The target is UPF0102 protein GX466_01420 from a Cloacimonadota bacterium, possibly just one domain of it: MQQQKAKEIFHVGEDLAAKFLANKGYAIVARNFRASTGEIDIIATRDDLLVFVEVKTRSKHSIKQALMNVSFTKRKRITLTAQRYTIQHPECVKSRIRFDLIVVLYFCHTDSYQIEHLEDAFLPEL

The starting design is a 65-residue minibinder: DYLFKGMSKKQRKKRAKKLIKISEKFAKKLIKYLKKTKSEKQKGDILENIGYVYDDKGDFEKAIQ

Computed backbone of the complex, before any changes:
């Protein structure tokens, strides 16, 4: 029961993050993009910008903890996976690359969400 | 050192100032949400999270000094 609710909250969080980006004028070009190197939750574009987004859904706010959970190893896998995406999409060759974090804060008593967008949250790791 | 690893003093200051502004904006958002919420249990959670936002802000302010 708790595990099923957590999966639902996580899924809703990703959907809300995508809607949030769309409302800011981003075009969502991929979700849950998978390669042998890893997975990227959301890939979005706006103008000449190509953004790779990690989504974290939490009940307790902490920018510090959310960024720590995107460990050195995780950032390396995200970087390699982003490279795989750009190889598959040569139209992106001139795009500026950015790695963002969206924190979705969940409030259980009203089953509601608040979103925090951290642009340029981490640099690529190779 | 997760946020500031490998950064110069100037780069760290610039990033910390950005995170402070993000924290202030989000605190204002949660305060608005607090004023609109009727559930007392929900108010408690919102207040707790406003506290966490200001804790983060304090940490970023220390990173500048």
């Amino acid at each position: 029961m708790q595990q099923q609710k957590a999966k639902e909250i996580f899924h809703v969080g990703e959907d809300l993050a995508a809607k949030f980006l769309a409302n800011k004028g981003y075009a969502i070009v991929a979700r849950n993009f998978r390669a042998s190197t890893g997975e990227i939750d959301i890939i979005a574009t706006r103008d000449d910008l190509l953004v790779f987004v990690e989504v974290k859904t939490r009940s307790k706010h902490s920018i510090k903890q959310a960024l720590m959970n995107v460990s050195f190893t995780k950032r390396k896998r995200i970087t390699l996976t982003a490279q795989r995406y750009t190889i598959q999409h040569p139209e992106c060759v001139k795009s500026r690359i950015r790695f963002d974090l969206i924190v979705v804060l969940y409030f259980c008593h009203t089953d509601s969400y608040q979103i925090e967008h951290l642009e340029d949250a981490f640099l690529p790791e190779l | 050192d997760y946020l500031f690893k490998g950064m110069s003093k100037k780069q760290r200051k610039k990033r910390a100032k950005k995170l402070i502004k993000i924290s202030e904006k989000f605190a204002k958002k949660l305060i608005k949400y607090l004023k609109k919420t009727k559930s007392e249990k929900q108010k408690g959670d919102i207040l707790e999270n406003i506290g966490y936002v200001y804790d983060d802000k304090g940490d970023f302010e220390k990173a500048i000094q």

Two binder helices lie against target strand residues, including Leu105, Phe107 and Gln114 to Glu116, and the loop around His61. The binder's opening loop reaches a target helix at Leu67 and Met68. All structures and binding effects here are computed, not measured. Each mutant is built on and compared with the current lead, initially this design.

Binder Leu30 touches target Leu105, Phe107 and Gln114, while binder Val53 touches His61. Judge Leu30 to Ala with Val53 to Ile: does binding drop?

Prediction: Yes, sharply. The mutant cannot be placed reliably. Alanine may leave a hydrophobic gap, or isoleucine may crowd His61.

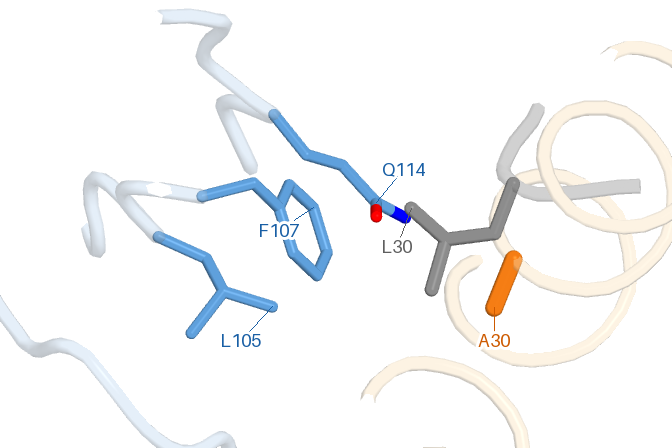
Leu30 to Ala beside target Leu105, Phe107 and Gln114, with the old side chain gray, the new one orange and target residues blue. The close-ups each come from a single predicted structure, whose polar contacts are dashed; the description keeps to bonds found in a majority of the models.

Leu3, in the binder's opening loop, rests against target Leu67. Is a colleague right that Leu3 to Gln binds more poorly?

Prediction: Yes, much more poorly, with no dependable binding position. A polar amide is probably a poor partner for leucine.

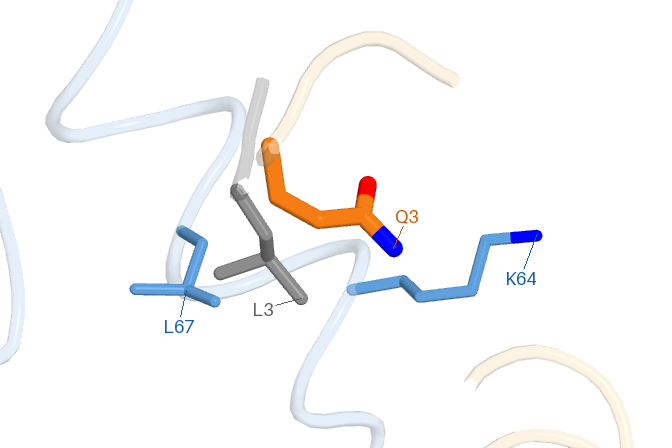
Leu3 to Gln near target Lys64 and Leu67.

What happens to affinity if that same binder Leu3, the partner of target Leu67, goes to Arg?

Prediction: Affinity falls steeply, and placement is again uncertain. Both replacements suggest that this position needs a nonpolar side chain.

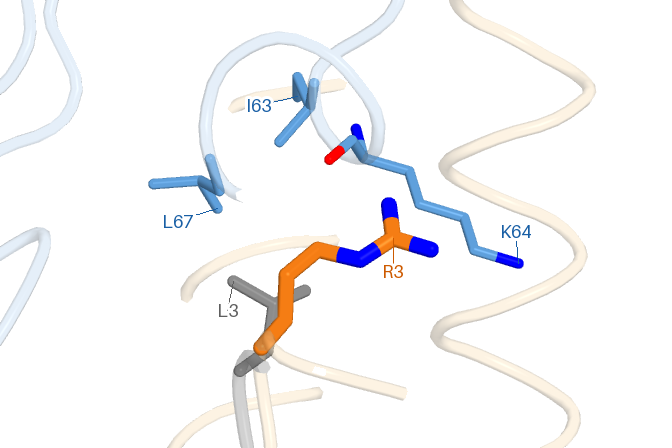
Leu3 to Arg, overlaid on the earlier pose near target Ile63, Lys64 and Leu67.

Binder Arg15 hydrogen-bonds to the backbone of target Ala121, and Leu30 lies against the target's strands. Does Arg15 to Glu with Leu30 to Ala improve or spoil binding?

Prediction: It spoils it badly, leaving no reliable arrangement. Glutamate cannot donate arginine's hydrogen bond. Leu30 to Ala, now seen in two large losses, is also suspect, though never tested alone.

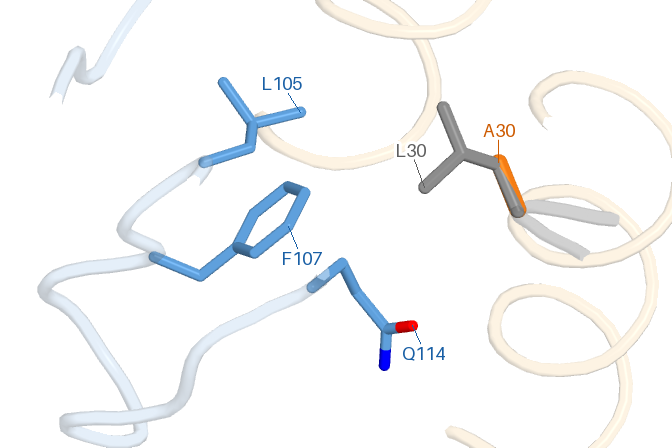
Leu30 to Ala, overlaid on the earlier pose by target Leu105, Phe107 and Gln114.

Tyr2, in the binder's opening loop, leans on target Met68. Judge Tyr2 to Lys: does binding drop?

Prediction: Yes, it drops. Lysine still reaches Met68, but a flexible, charged chain may cover it less well than a ring. Elsewhere, contacts shift, with binder Leu30 leaving Leu105 and binder Asp56 switching from His61 to Ser62.

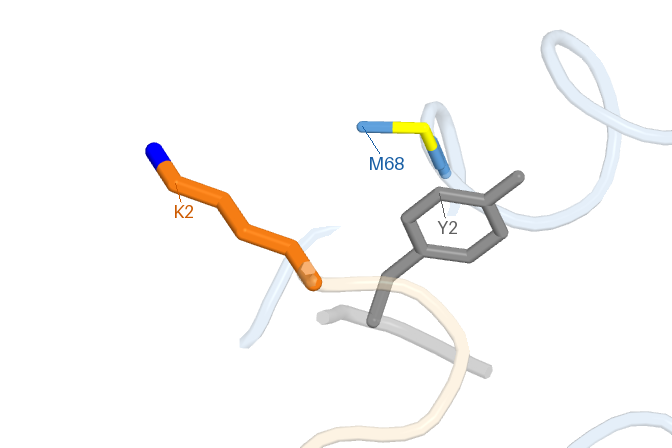
Tyr2 to Lys beside target Met68, with the old binder overlaid on the new pose.

Arg15, in the binder's first helix, bonds to the backbone of target Ala121. Is it true that Arg15 to Phe binds more poorly?

Prediction: No, it binds more strongly and becomes the current lead. Phe15 settles against target Leu67, binder Leu19 gains Leu67 and Leu118, and binder Lys18 bonds to the Asp120 backbone. This hydrophobic cluster seems to outweigh the lost hydrogen bond and some contacts shed around target Phe107 to Thr110.

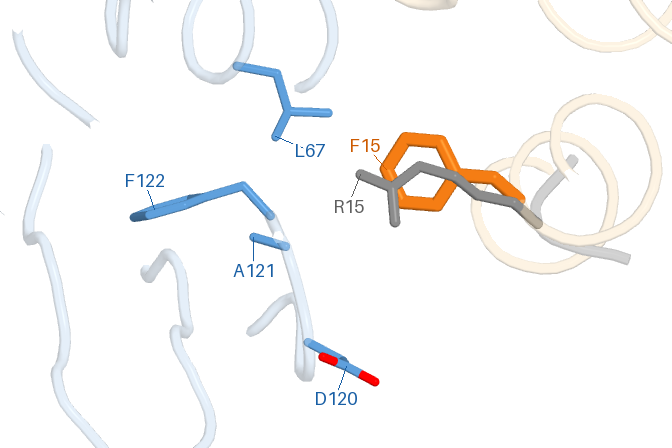
Arg15 to Phe among target Leu67, Asp120, Ala121 and Phe122.

Binder Leu19 now touches target Leu67 and Leu118. What happens to affinity with Leu19 to Gln?

Prediction: Affinity falls greatly, and no trustworthy pose emerges. A polar group between two leucines probably disrupts the cluster.

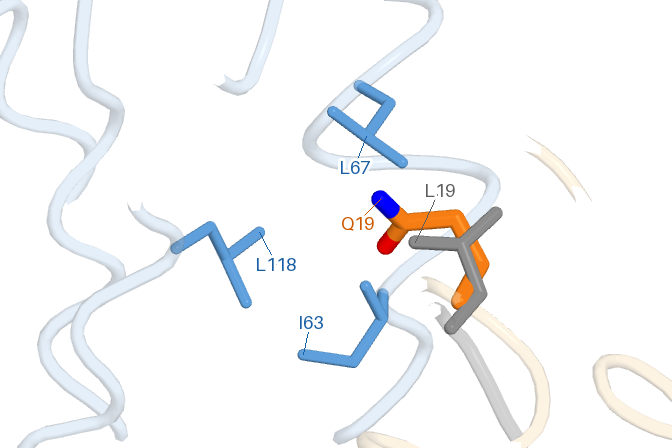
Leu19 to Gln near target Ile63, Leu67 and Leu118.

Binder Ile22 contacts target Glu116 and Leu118. In the second helix, binder Gln42 touches Phe107 and hydrogen-bonds to Thr110 and Ser112. Does Ile22 to Leu with Gln42 to Asn help or harm binding?

Prediction: It helps, and both mutations enter the current lead. Leu22 adds target Ile63 to its partners. The shorter Asn42 keeps Phe107 and Thr110 but releases Ser112, while binder Tyr33 regains a bond to Thr110. Either better nonpolar packing or the rearranged hydrogen bonds could be responsible.

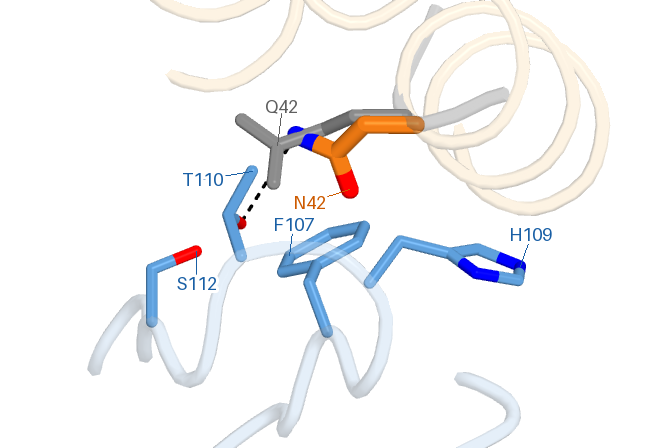
Gln42 to Asn beside target Phe107, His109, Thr110 and Ser112.

Binder Ile46 meets target Phe107, and binder Asp56 hydrogen-bonds to Ser62 and the Ile63 backbone. Judge Ile46 to Phe with Asp56 to Ser: does binding drop?

Prediction: Yes, heavily, and the binder's position becomes uncertain. The new ring may crowd Phe107, or serine may be too short to replace aspartate's bonds.

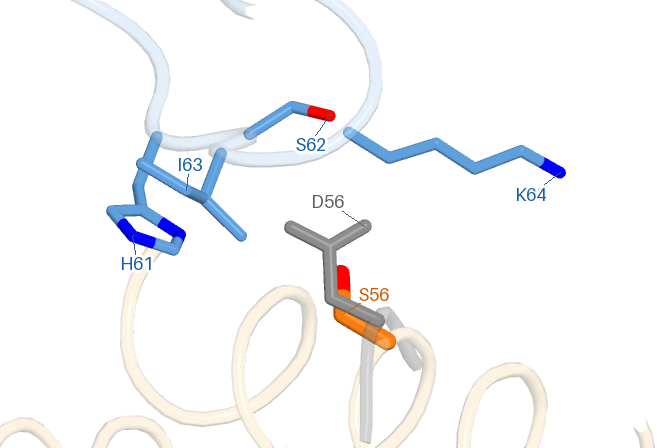
Asp56 to Ser, overlaid on the earlier pose along target His61 to Lys64.

Binder Lys29 hydrogen-bonds to the backbone of target Ile115. Would a colleague be right to expect weaker binding from Lys29 to Asn?

Prediction: Yes, far weaker. Asn29 bonds to Glu116 instead, while binder Phe15 loses Leu67 and Leu30 loses Leu105. Lysine's long reach to the strand backbone may hold the whole helix in place.

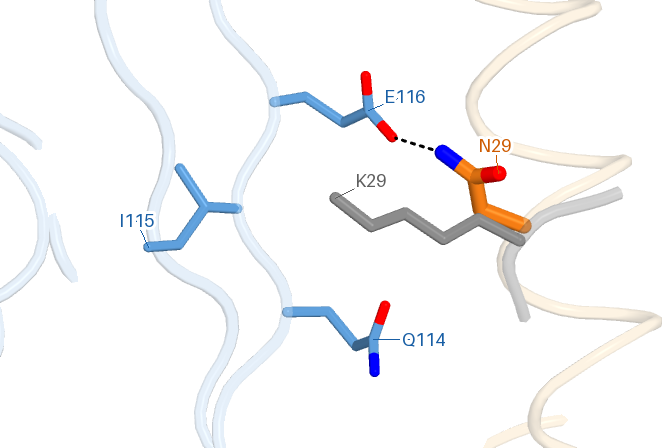
Lys29 to Asn near target Gln114, Ile115 and Glu116.

Binder Leu30 touches target Leu105 and Gln114, and binder Asp56 holds Ser62 and Ile63. What happens to affinity on combining Leu30 to Tyr with Asp56 to Tyr?

Prediction: Affinity plunges, with no convincing fit. Either bulky ring might overfill its site.

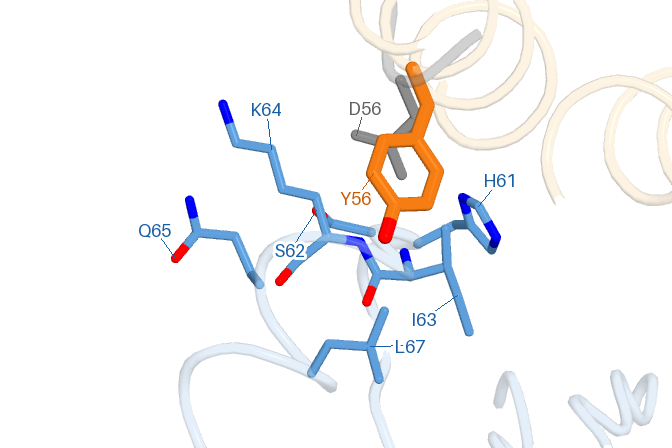
Asp56 to Tyr, overlaid on the earlier pose near target His61 to Gln65 and Leu67.

Binder Leu19 sits against target Leu67 and Leu118, and binder Asp56 bonds to Ser62 and Ile63. Does Leu19 to Asp with Asp56 to Gln improve or spoil binding?

Prediction: It spoils it severely. The binder docks differently, with Asp19 forming a salt bridge to target Arg75 and Gln56 just grazing Leu67, Met68 and Asn69. The hydrophobic cluster probably rejects a charge, as it seemed to reject glutamine, though position 56 may contribute.

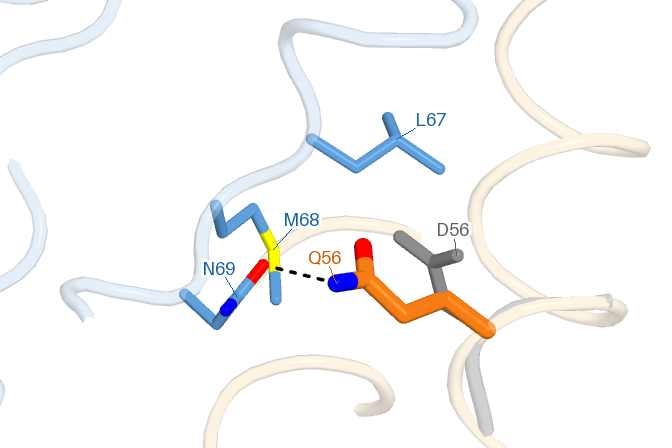
Asp56 to Gln near target Leu67, Met68 and Asn69, with the old binder overlaid on the new pose.

Binder Lys25 has no lasting target contact, whereas binder Tyr33 touches Phe107 and Gln114 and hydrogen-bonds to Thr110 and Ser112. Judge Lys25 to Arg with Tyr33 to His: does binding drop?

Prediction: Yes, greatly. His33 keeps only Phe107, and binder Phe15 and Leu30 each lose a partner. New salt bridges from Arg25 and Lys29 to target Glu116 apparently cannot compensate.

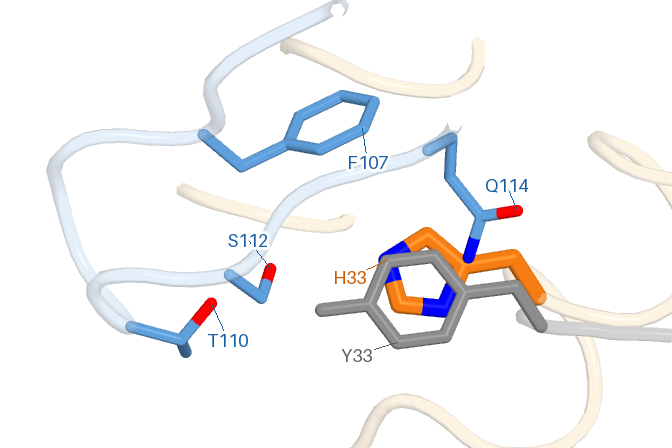
Tyr33 to His beside target Phe107, Thr110, Ser112 and Gln114.

Binder Phe26 spans target His61, Leu105 and Gln114 to Glu116. Is it true that Phe26 to Val binds more poorly?

Prediction: Yes, it does. Val26 retains only Leu105. The binder shifts, gaining contacts through its opening loop but losing backbone bonds made by its Lys18 and Lys29. Valine seems too small to bridge this surface.

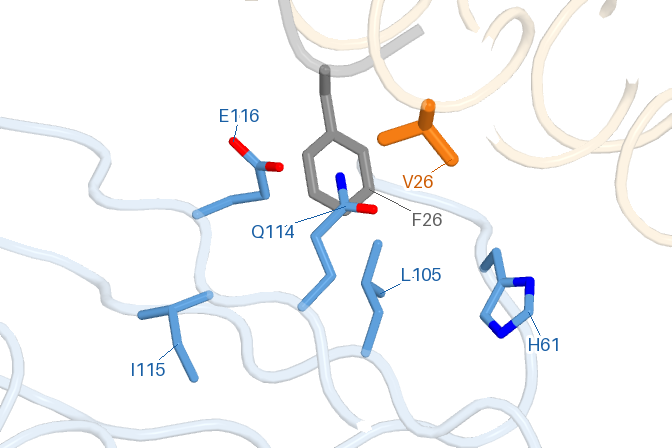
Phe26 to Val among target His61, Leu105, Gln114, Ile115 and Glu116.

Binder Lys25 has no regular partner on the target. What happens to affinity with Lys25 to Arg alone?

Prediction: Affinity holds steady, and the current lead stays. Arginine finds no lasting partner either, which points to Tyr33 to His as the likely cause of the earlier pair's loss.

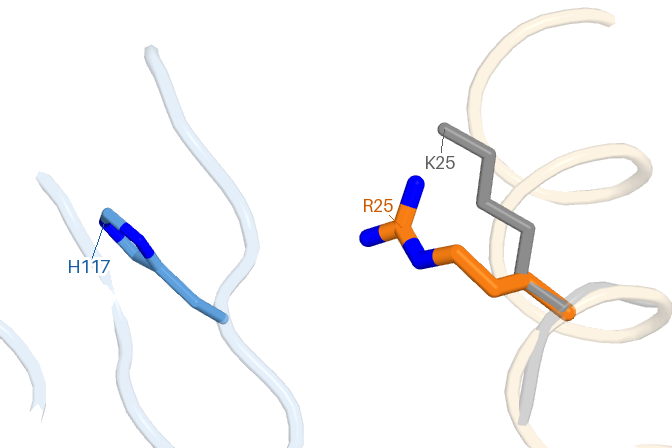
Lys25 to Arg near target His117.

Binder Lys29 bonds to the target's Ile115 backbone, and binder Asp45 lies against Phe107. Does Lys29 to Asn with Asp45 to Glu help or harm binding?

Prediction: It harms it greatly. Asn29 again turns to Glu116, Glu45 only brushes Phe107, Cys108 and His109, and binder Leu30 loses both partners. Lys29 to Asn causes a large loss by itself, so glutamate's effect is unclear.

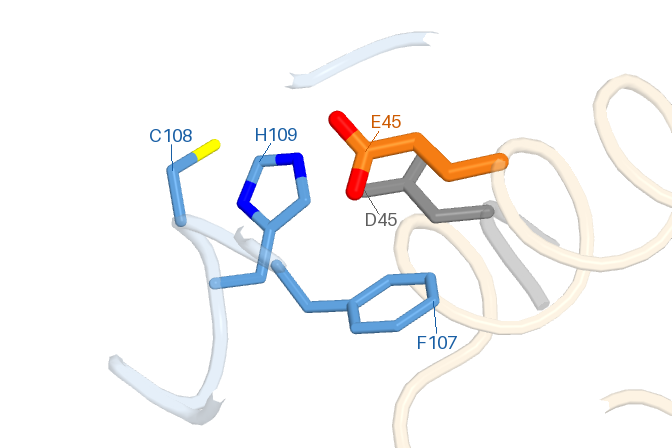
Asp45 to Glu beside target Phe107, Cys108 and His109.

The best design carries Arg15 to Phe, Ile22 to Leu and Gln42 to Asn: DYLFKGMSKKQRKKFAKKLIKLSEKFAKKLIKYLKKTKSEKNKGDILENIGYVYDDKGDFEKAIQ

It is predicted to bind far better than the starting design, with a confidently modelled interface.

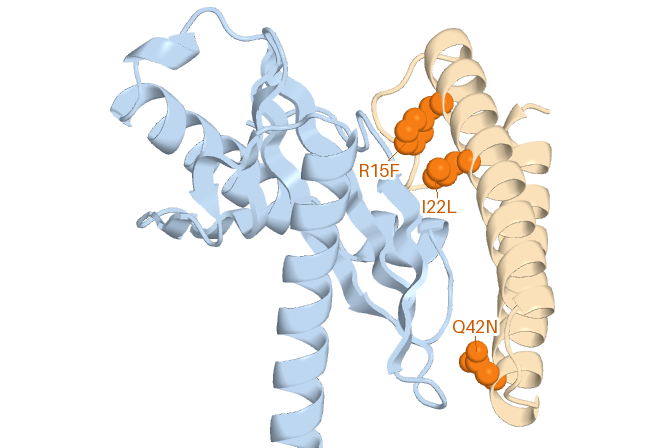
The final complex, with the target pale blue, the binder pale orange and the changed side chains as orange spheres.

The predictions favor nonpolar cover for target Ile63, Leu67 and Leu118, supplied by binder Leu3, Phe15, Leu19 and Leu22, with Tyr2 against Met68. Along the target's strands they favor a large ring at binder position 26, a long hydrogen-bond donor at 29 and a tyrosine at 33 reaching Thr110 and Ser112. Binder Leu30, Asn42, Ile46 and Asp56 also seem worth keeping, although their evidence comes only from paired mutations, while position 25 accepts lysine or arginine. They disfavor polar or charged side chains at 3 and 19, shorter ones at 26, 29 and probably 33, and giving up close packing for new salt bridges.